# Reading edits to a minibinder against chloramphenicol acetyltransferase

The target is chloramphenicol acetyltransferase from Sulfobacillus, possibly a single domain of it: MADGGPDLSLVRHLKSRGRWDEARLRLEVWLNADPENPRLLYEMALVLDNQGREEEAIAYYQQALAGDLDQMHRVDAMLGLGSSLRAVGRVHESYQVLADATSQYPNHLALKVFFAFTLERMGNHGDALTELLDVILESGRSDSLDLYRAAIQYARDHRHDGKLPREQI

The starting design is a 75-residue minibinder: MEIDLGDGVKLRIDVQEDGSADISLIDGDKVVAEKYVAWDVNLFLDFFTDEDRERLAEVLRNPEARERLKQKIKQ

In silico complex, binder last:
Amino acid sequence: MADGGPDLSLVRHLKSRGRWDEARLRLEVWLNADPENPRLLYEMALVLDNQGREEEAIAYYQQALAGDLDQMHRVDAMLGLGSSLRAVGRVHESYQVLADATSQYPNHLALKVFFAFTLERMGNHGDALTELLDVILESGRSDSLDLYRAAIQYARDHRHDGKLPREQI
Amino acid sequence: MEIDLGDGVKLRIDVQEDGSADISLIDGDKVVAEKYVAWDVNLFLDFFTDEDRERLAEVLRNPEARERLKQKIKQ
């Protein structure tokens, strides 16, 4: 009998086909067997985030970051956490996560873009534009802008969509 | 587009059809720093409304911020 241990190639395949519910259900099975696995927690957060379930994704990002997540996925998790917090209106928490992340990873330009989106959501337009101008001027030095292009475009196009800040609900 | 930073200083961002841009810092009539950026600046154009430009200009009236911008353009 096959053990059904984690198969992240399967998750990647399901995601590429838009089969988000099936990816989530597979991750649930593996997390039931290994509930503190940081990589699985991160992958669950990503799937939920892609389904527009940002409030649920936040808890999984936070749990992944509390564990020994490797540096590559740690940066991606901080970015995803900051973006999800902004999306649900928890903008002060988003600011704290992304200010810390941009300090730790000063060459990661996609982090600066999402930091700018949070600054803009907070009404700090001058600092937001300053961050974006810096990104524009440094854009030839980072692969992260290309990797996150679709996520950046989505966040930009939806930055004024009507979710109320959490503090107002 | 041009953003007036005060004291005769302007920031000019000339975006091409493919999204690339020529970025210039101009003091009076002199270009004191300029750079071509190949990456698609159109991704961020929504941030450059007239009100947003004034907020950026407020930040860049700080001489230290302006000097840092000049050095980044020169790189």

The site is mostly helical. Target residues L129, L132, L133, I136 and L137 form a hydrophobic stretch, with polar and charged residues such as E120, H125, D134, E138, R149 and R156 around it. The binder meets this surface with helices, strands and loops. Below, residues numbered above 100 belong to the target, and all others to the binder.

Every structure and outcome here is a model's prediction, and none has been checked by experiment. Each mutant is made from, and compared with, the template, meaning the best design so far.

## D40W

What happens when an acidic loop residue of the binder becomes tryptophan?

D40W comes out far behind in the prediction. D40 lies against target R149 and forms a salt bridge with it. Tryptophan still touches R149 but cannot pair with its charge. It also takes over target S139 and L145 from binder W39, while binder L43 loses target I152. Both the missing charge and the disturbed neighbors probably contribute.

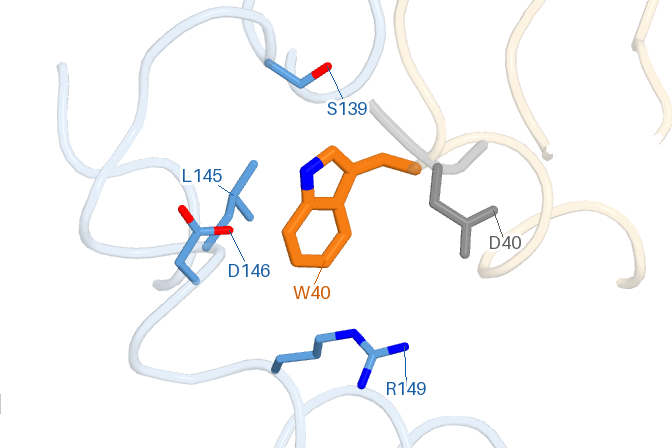
D40W beside target S139, L145, D146 and R149, with the old side chain gray, the new one orange and target residues blue. These views use one predicted model apiece and draw its polar contacts as dashes; a bond that most other predictions lack is treated as absent in the text.

## I23T+D46N+I73L

How do joint edits in strand 3, helix 1 and helix 3 fare?

I23T+D46N+I73L is predicted to bind more weakly. Positions 23 and 73 both stay against target L137, although threonine offers it less hydrophobic surface. Neutral N46 gives up the aspartate's salt bridge to target R159 and only grazes R156 and R159. Contacts also shift elsewhere, so the loss cannot be assigned to one edit.

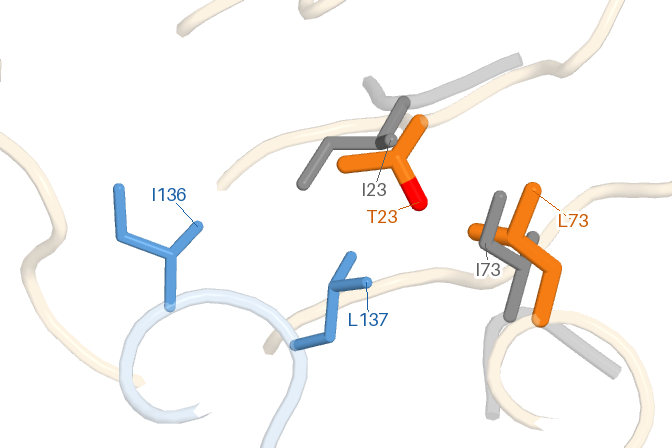
I23T and I73L near target I136 and L137.

## W39Y+F44M+V59T

What follows from replacing two aromatic residues and a valine?

W39Y+F44M+V59T falls behind the template in the prediction. In the loop, Y39 keeps target S139 and L145 but lacks the hydrogen bond to D146. In helix 1, M44 retains target L132, V135 and I136 but misses V113. In helix 2, T59 only brushes G126, where valine rests snugly. Any of these could matter.

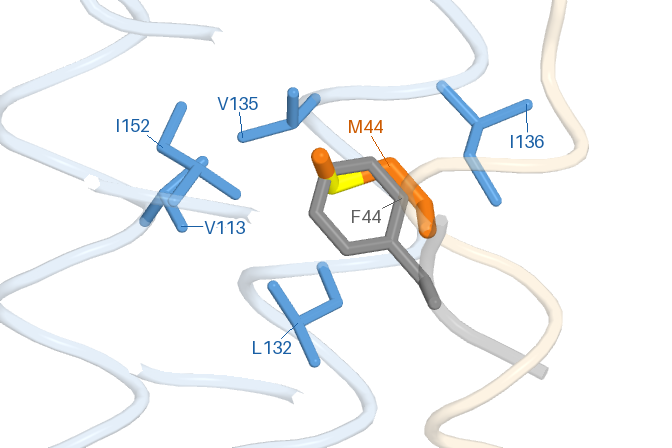
F44M among target V113, L132, V135, I136 and I152.

## L43G+F47A+D52F

What if helix 1 sheds two large side chains while helix 2 gains one?

L43G+F47A+D52F is predicted to bind far more weakly, and the mutant cannot be placed reliably on the target. In the template, L43 meets target I152 and Q153, F47 lies against F117, E120, L132 and R159, and D52 skims H125 and L129. Removing so much hydrophobic surface is a plausible cause, and glycine may loosen the helix, but the edits are not separated.

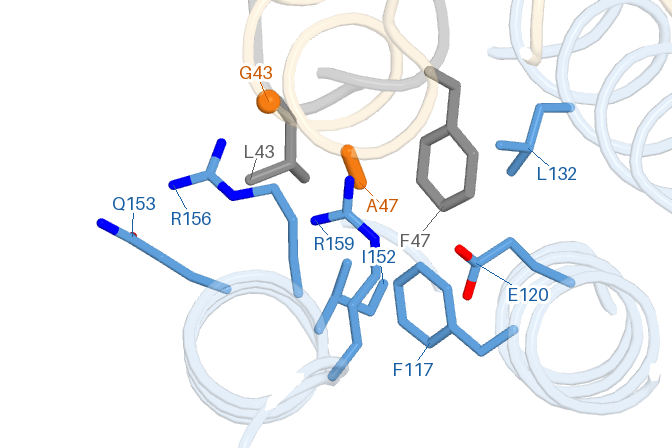
F47A and L43G laid onto the template's pose, near target F117, E120, L132, I152 and Q153.

## A38N

Does an amide at loop position 38 make a difference?

A38N comes out about level in the prediction, and the template stays. Neither alanine nor asparagine holds a lasting contact with the target, which probably explains the indifference.

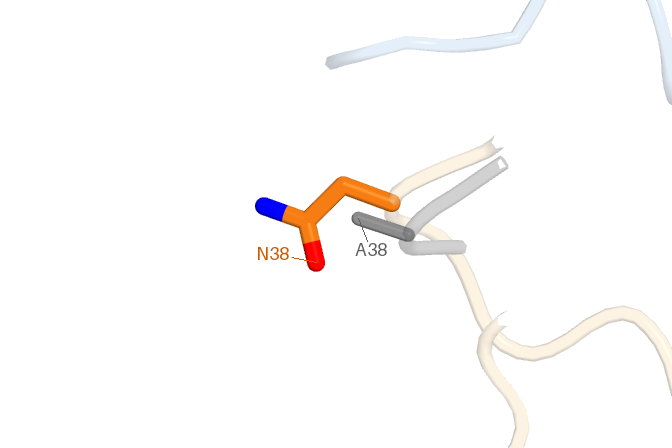
A38N, with no target residue near enough to draw.

## D40Y+L69V+Q75Y

How does the binder respond to two loop tyrosines and a shorter side chain in helix 3?

The prediction puts D40Y+L69V+Q75Y far behind, with no dependable bound arrangement. In the template, D40 pairs with target R149, L69 rests on L133, and Q75 hardly reaches R141. As with D40W, a ring replaces the acid, which suggests a shared cause, though the other edits may contribute.

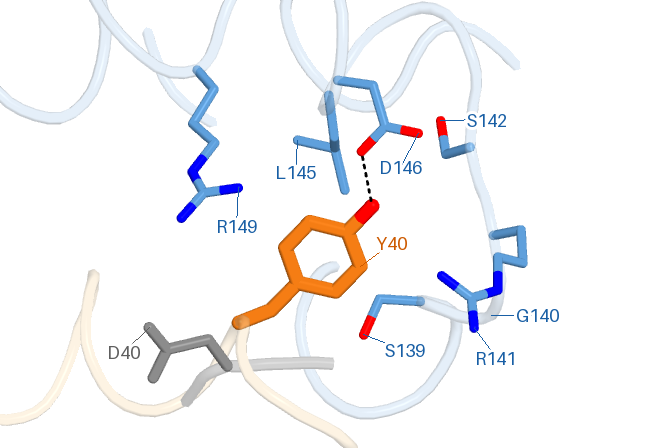
D40Y near target S139, R141, L145, D146 and R149.

## K70E

What does reversing a charge in helix 3 do?

K70E is predicted to bind more tightly and becomes the template. Neither lysine nor glutamate makes steady contact with the target here, so the contacts do not explain the gain. An effect on the binder's own helix or overall charge is possible.

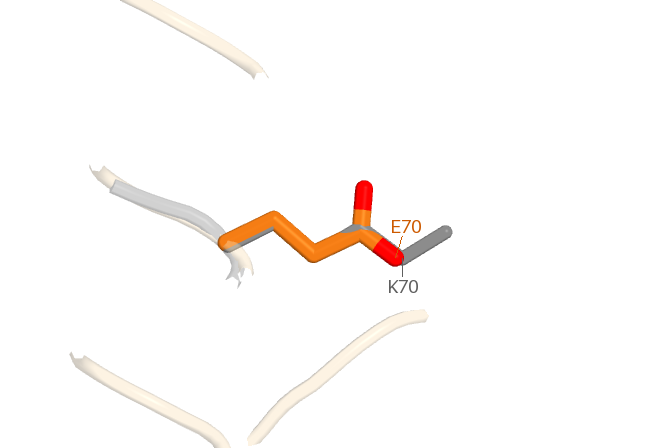
K70E, with no target residue within drawing range.

## L43I on the K70E template

Does it matter where this helix 1 side chain branches?

L43I comes out behind in the prediction. Isoleucine keeps target Q153 and the backbone hydrogen bond to R156, but loses I152. Farther off, binder D52 loses target H125, and binder L56 loses T130. Branching closer to the backbone may seat this particular template a little differently.

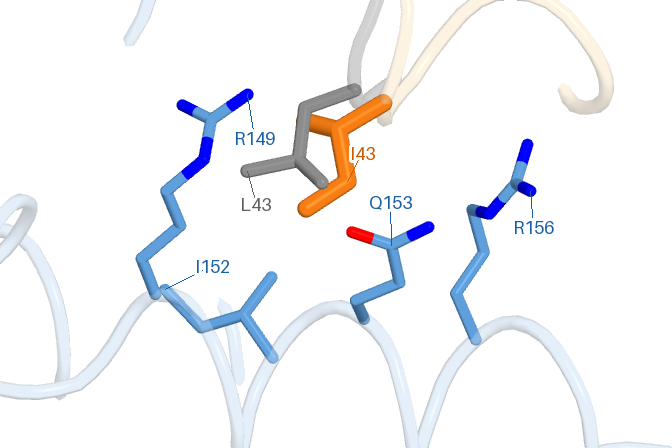
L43I beside target R149, I152, Q153 and R156.

## L56W

What comes of a larger hydrophobic residue in helix 2?

Much weaker binding is predicted for L56W. Leucine sits against target L129 and T130, whereas tryptophan meets L129 and L133. Binder D52 also loses its hydrogen bond and packing with target H125. The ring seems too bulky for helix 2 to lie as before, and a new salt bridge from binder D46 to target R156 does not compensate.

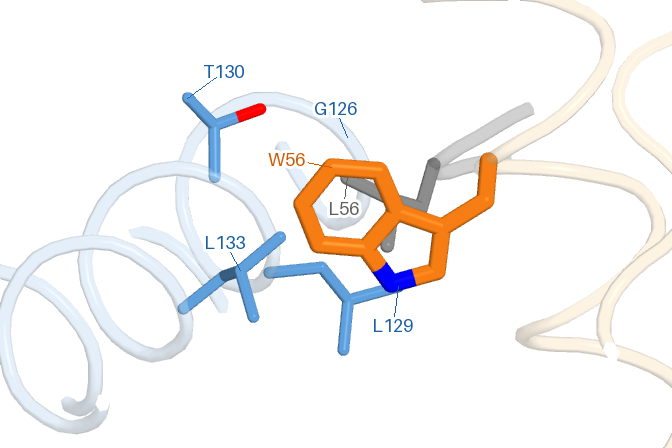
L56W with target G126, L129, T130 and L133.

## V59S

How does a small polar residue fare farther along helix 2?

V59S is predicted to bind more weakly. Valine covers target G126, while serine only grazes T130. Glycine has no side chain, so it leaves a shallow spot that valine's methyl groups probably fill better. The loose contact of threonine in the earlier triple mutant fits this reading.

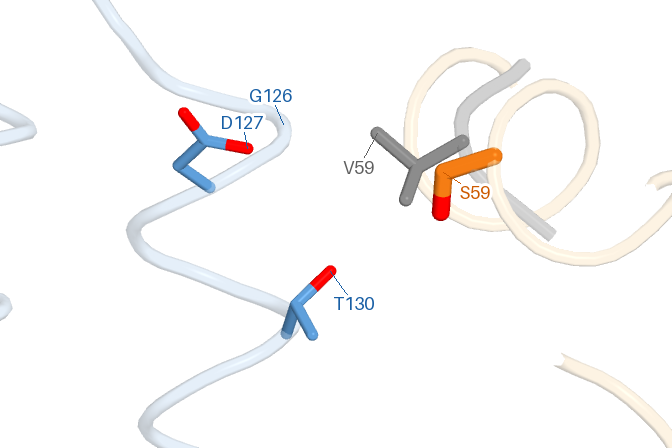
V59S near target G126, D127 and T130.

## D52N+R53Q+R55K

What is the effect of editing three charged residues in helix 2?

D52N+R53Q+R55K comes out ahead in the prediction, and these edits join K70E in the template. D52 hydrogen-bonds to target H125 but sits near E120, another negative charge. N52 lies against H125 and L129 without that bond or that repulsion. Position 53 still skims L129, and position 55 still rests on H125. Relief of the repulsion is a reasonable guess, though this mutant alone cannot apportion credit.

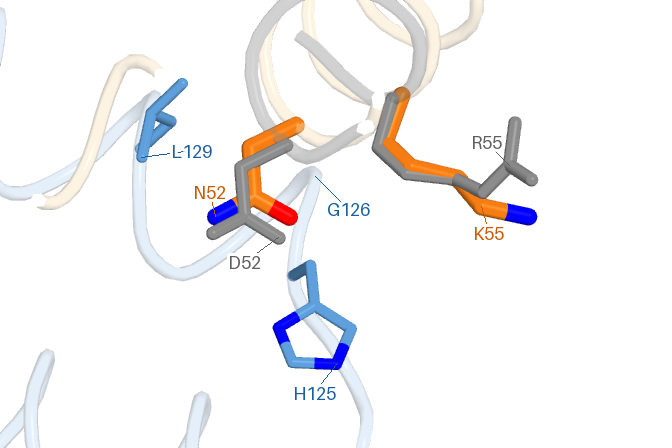
D52N and R55K beside target H125, G126 and L129.

## F48Y+N52L+L69F

What if a loop gains a hydroxyl, helix 2 a leucine and helix 3 a ring?

F48Y+N52L+L69F lands far behind in the prediction. F48 nestles against target L129 and I136, while Y48 leaves I136 and hydrogen-bonds to the backbone of L129 and L133. L52 keeps H125 but loses L129, and F69 reaches L137 as well as L133. A hydroxyl may suit this hydrophobic stretch poorly, or the added bulk may crowd it, but no edit is isolated.

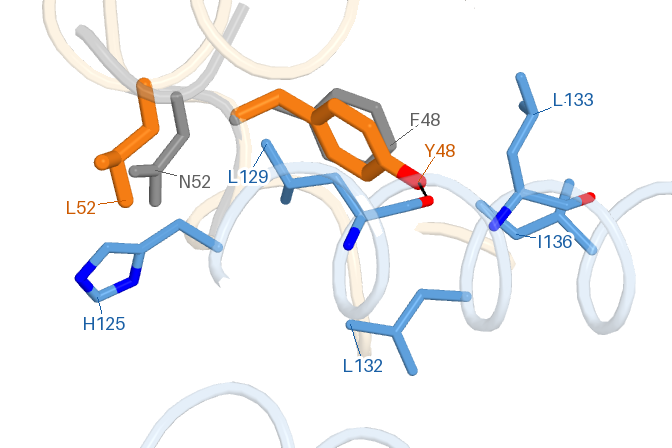
F48Y and N52L with target H125, L129, L132, L133 and I136.

## K55R

What happens when arginine returns to position 55?

K55R leaves predicted binding about the same, so the template keeps lysine. Both long, positive side chains lie against target H125. R55K therefore seems unnecessary for the earlier gain in helix 2.

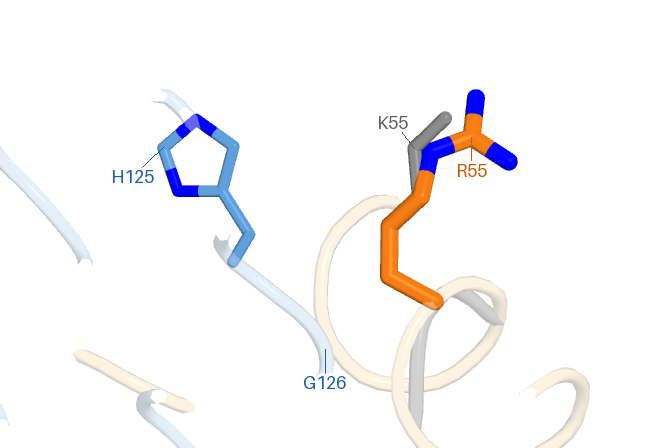
K55R next to target H125 and G126.

## L43I on the D52N+R53Q+R55K+K70E template

How does isoleucine at position 43 fare now that helix 2 has changed?

This time L43I is roughly even with the template in the prediction, and it is not carried forward. Like leucine, it touches target I152 and Q153 and keeps the backbone hydrogen bond to R156, which it now also leans on. Its cost apparently depends on the surrounding sequence, perhaps through whether I152 stays in reach.

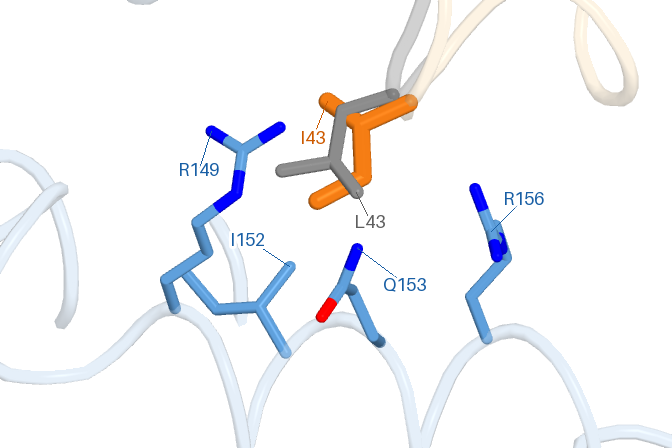
L43I among target R149, I152, Q153 and R156.

## Q53R

Does restoring arginine at position 53 change anything?

The prediction for Q53R is essentially unchanged, and glutamine stays. Either residue makes only glancing contact with target L129. Since positions 53 and 55 can each revert without clear cost, D52N is the likeliest source of the helix 2 gain, although it has not been tried alone.

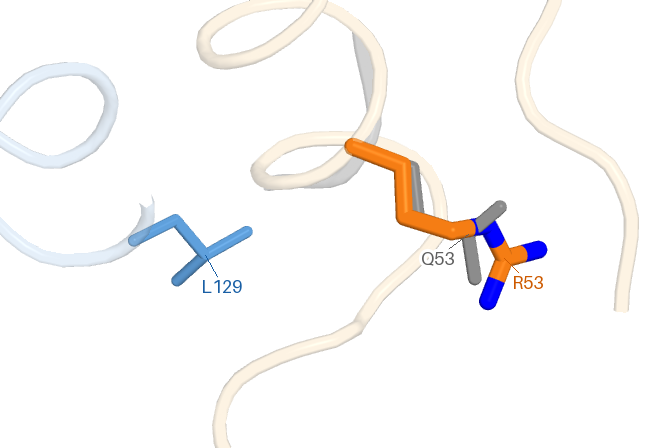
Q53R near target L129.

## Q75L

What does a hydrophobic residue do at the binder's C terminus?

Q75L is predicted to bind about as tightly as the template, which is retained. Glutamine hydrogen-bonds to target R141, while leucine finds no stable partner. A bond at a presumably mobile chain end appears to be worth little.

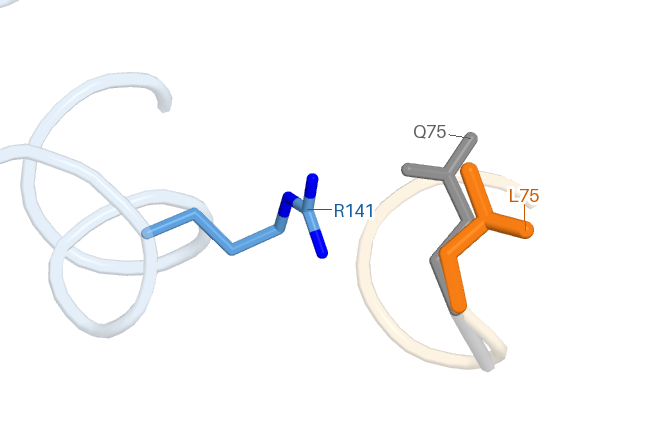
Q75L beside target R141.

## K72W

How does trading a helix 3 lysine for tryptophan turn out?

K72W trails far behind in the prediction. Lysine lies against target D134 and forms a salt bridge with E138, despite the positive target K112 nearby. Tryptophan spreads over T130, D134 and L137 but forfeits the salt bridge. This acidic patch seems to prefer a flexible, positive side chain to a broad ring.

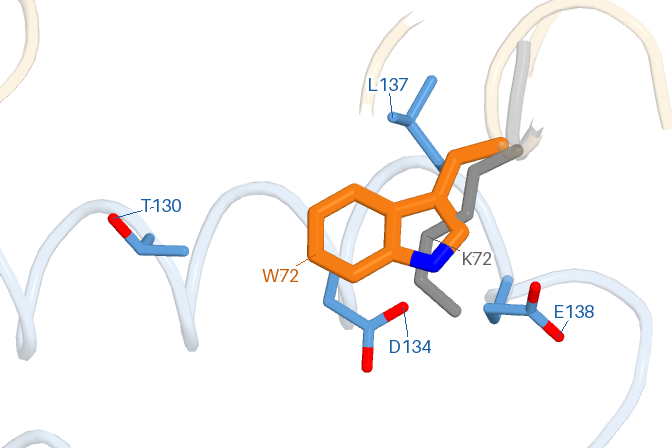
K72W with target T130, D134, L137 and E138.

## W39Y

What does tyrosine at loop position 39 do by itself?

W39Y roughly ties with the template in the prediction and is not adopted. Tyrosine keeps target S139 and L145 and hydrogen-bonds to R149 in place of D146, while binder Q75 loses its bond to R141. Either ring appears to serve. This points toward F44M or V59T as the trouble in W39Y+F44M+V59T, though the templates differ.

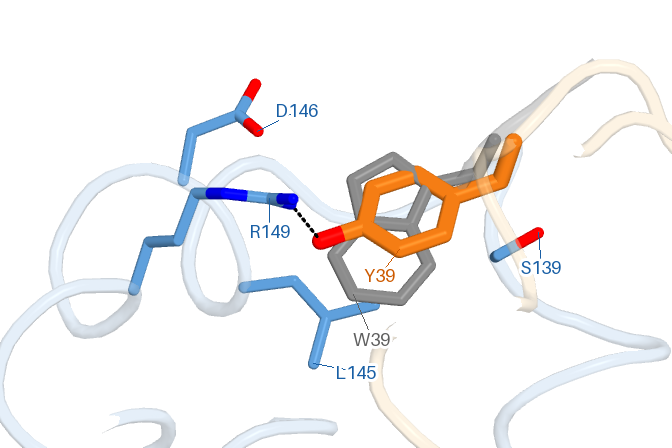
W39Y beside target S139, L145, D146 and R149.

## The final design and what this target wants

The best design carries D52N+R53Q+R55K+K70E and comes out far ahead of the start in the prediction, with a confidently modelled interface.

Its sequence is: MEIDLGDGVKLRIDVQEDGSADISLIDGDKVVAEKYVAWDVNLFLDFFTDENQEKLAEVLRNPEARERLEQKIKQ

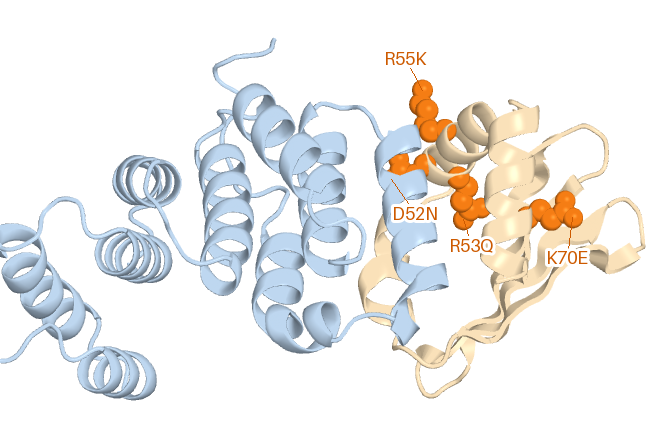
The whole final complex, with the target pale blue, the binder pale orange and the side chains of D52N+R53Q+R55K+K70E as orange spheres.

The predictions favor a closely fitted hydrophobic center. Binder F44, F47 and F48 together cover target L129, L132 and I136, while L43 meets I152, L69 meets L133, and I23 and I73 meet L137. Support for most of these comes from contacts and combined edits. Single edits argue more directly for moderate aliphatic side chains in helix 2, with leucine at 56 and valine at 59.

Around that center, the predictions favor matched charges: an acid at binder position 40 facing target R149, a lysine at 72 facing D134 and E138, and probably a neutral amide at 52 near E120. Glutamate at 70 is also favored, for reasons the contacts leave open. Position 39 accepts tryptophan or tyrosine, and positions 38, 53, 55 and 75 tolerate the single edits tried.

The predictions disfavor bulky rings at 40, 56 and 72, serine at 59, and the combinations that strip down L43 and F47 or add a hydroxyl to F48. On this target, touching more surface does not appear to repay a broken salt bridge or a disturbed fit.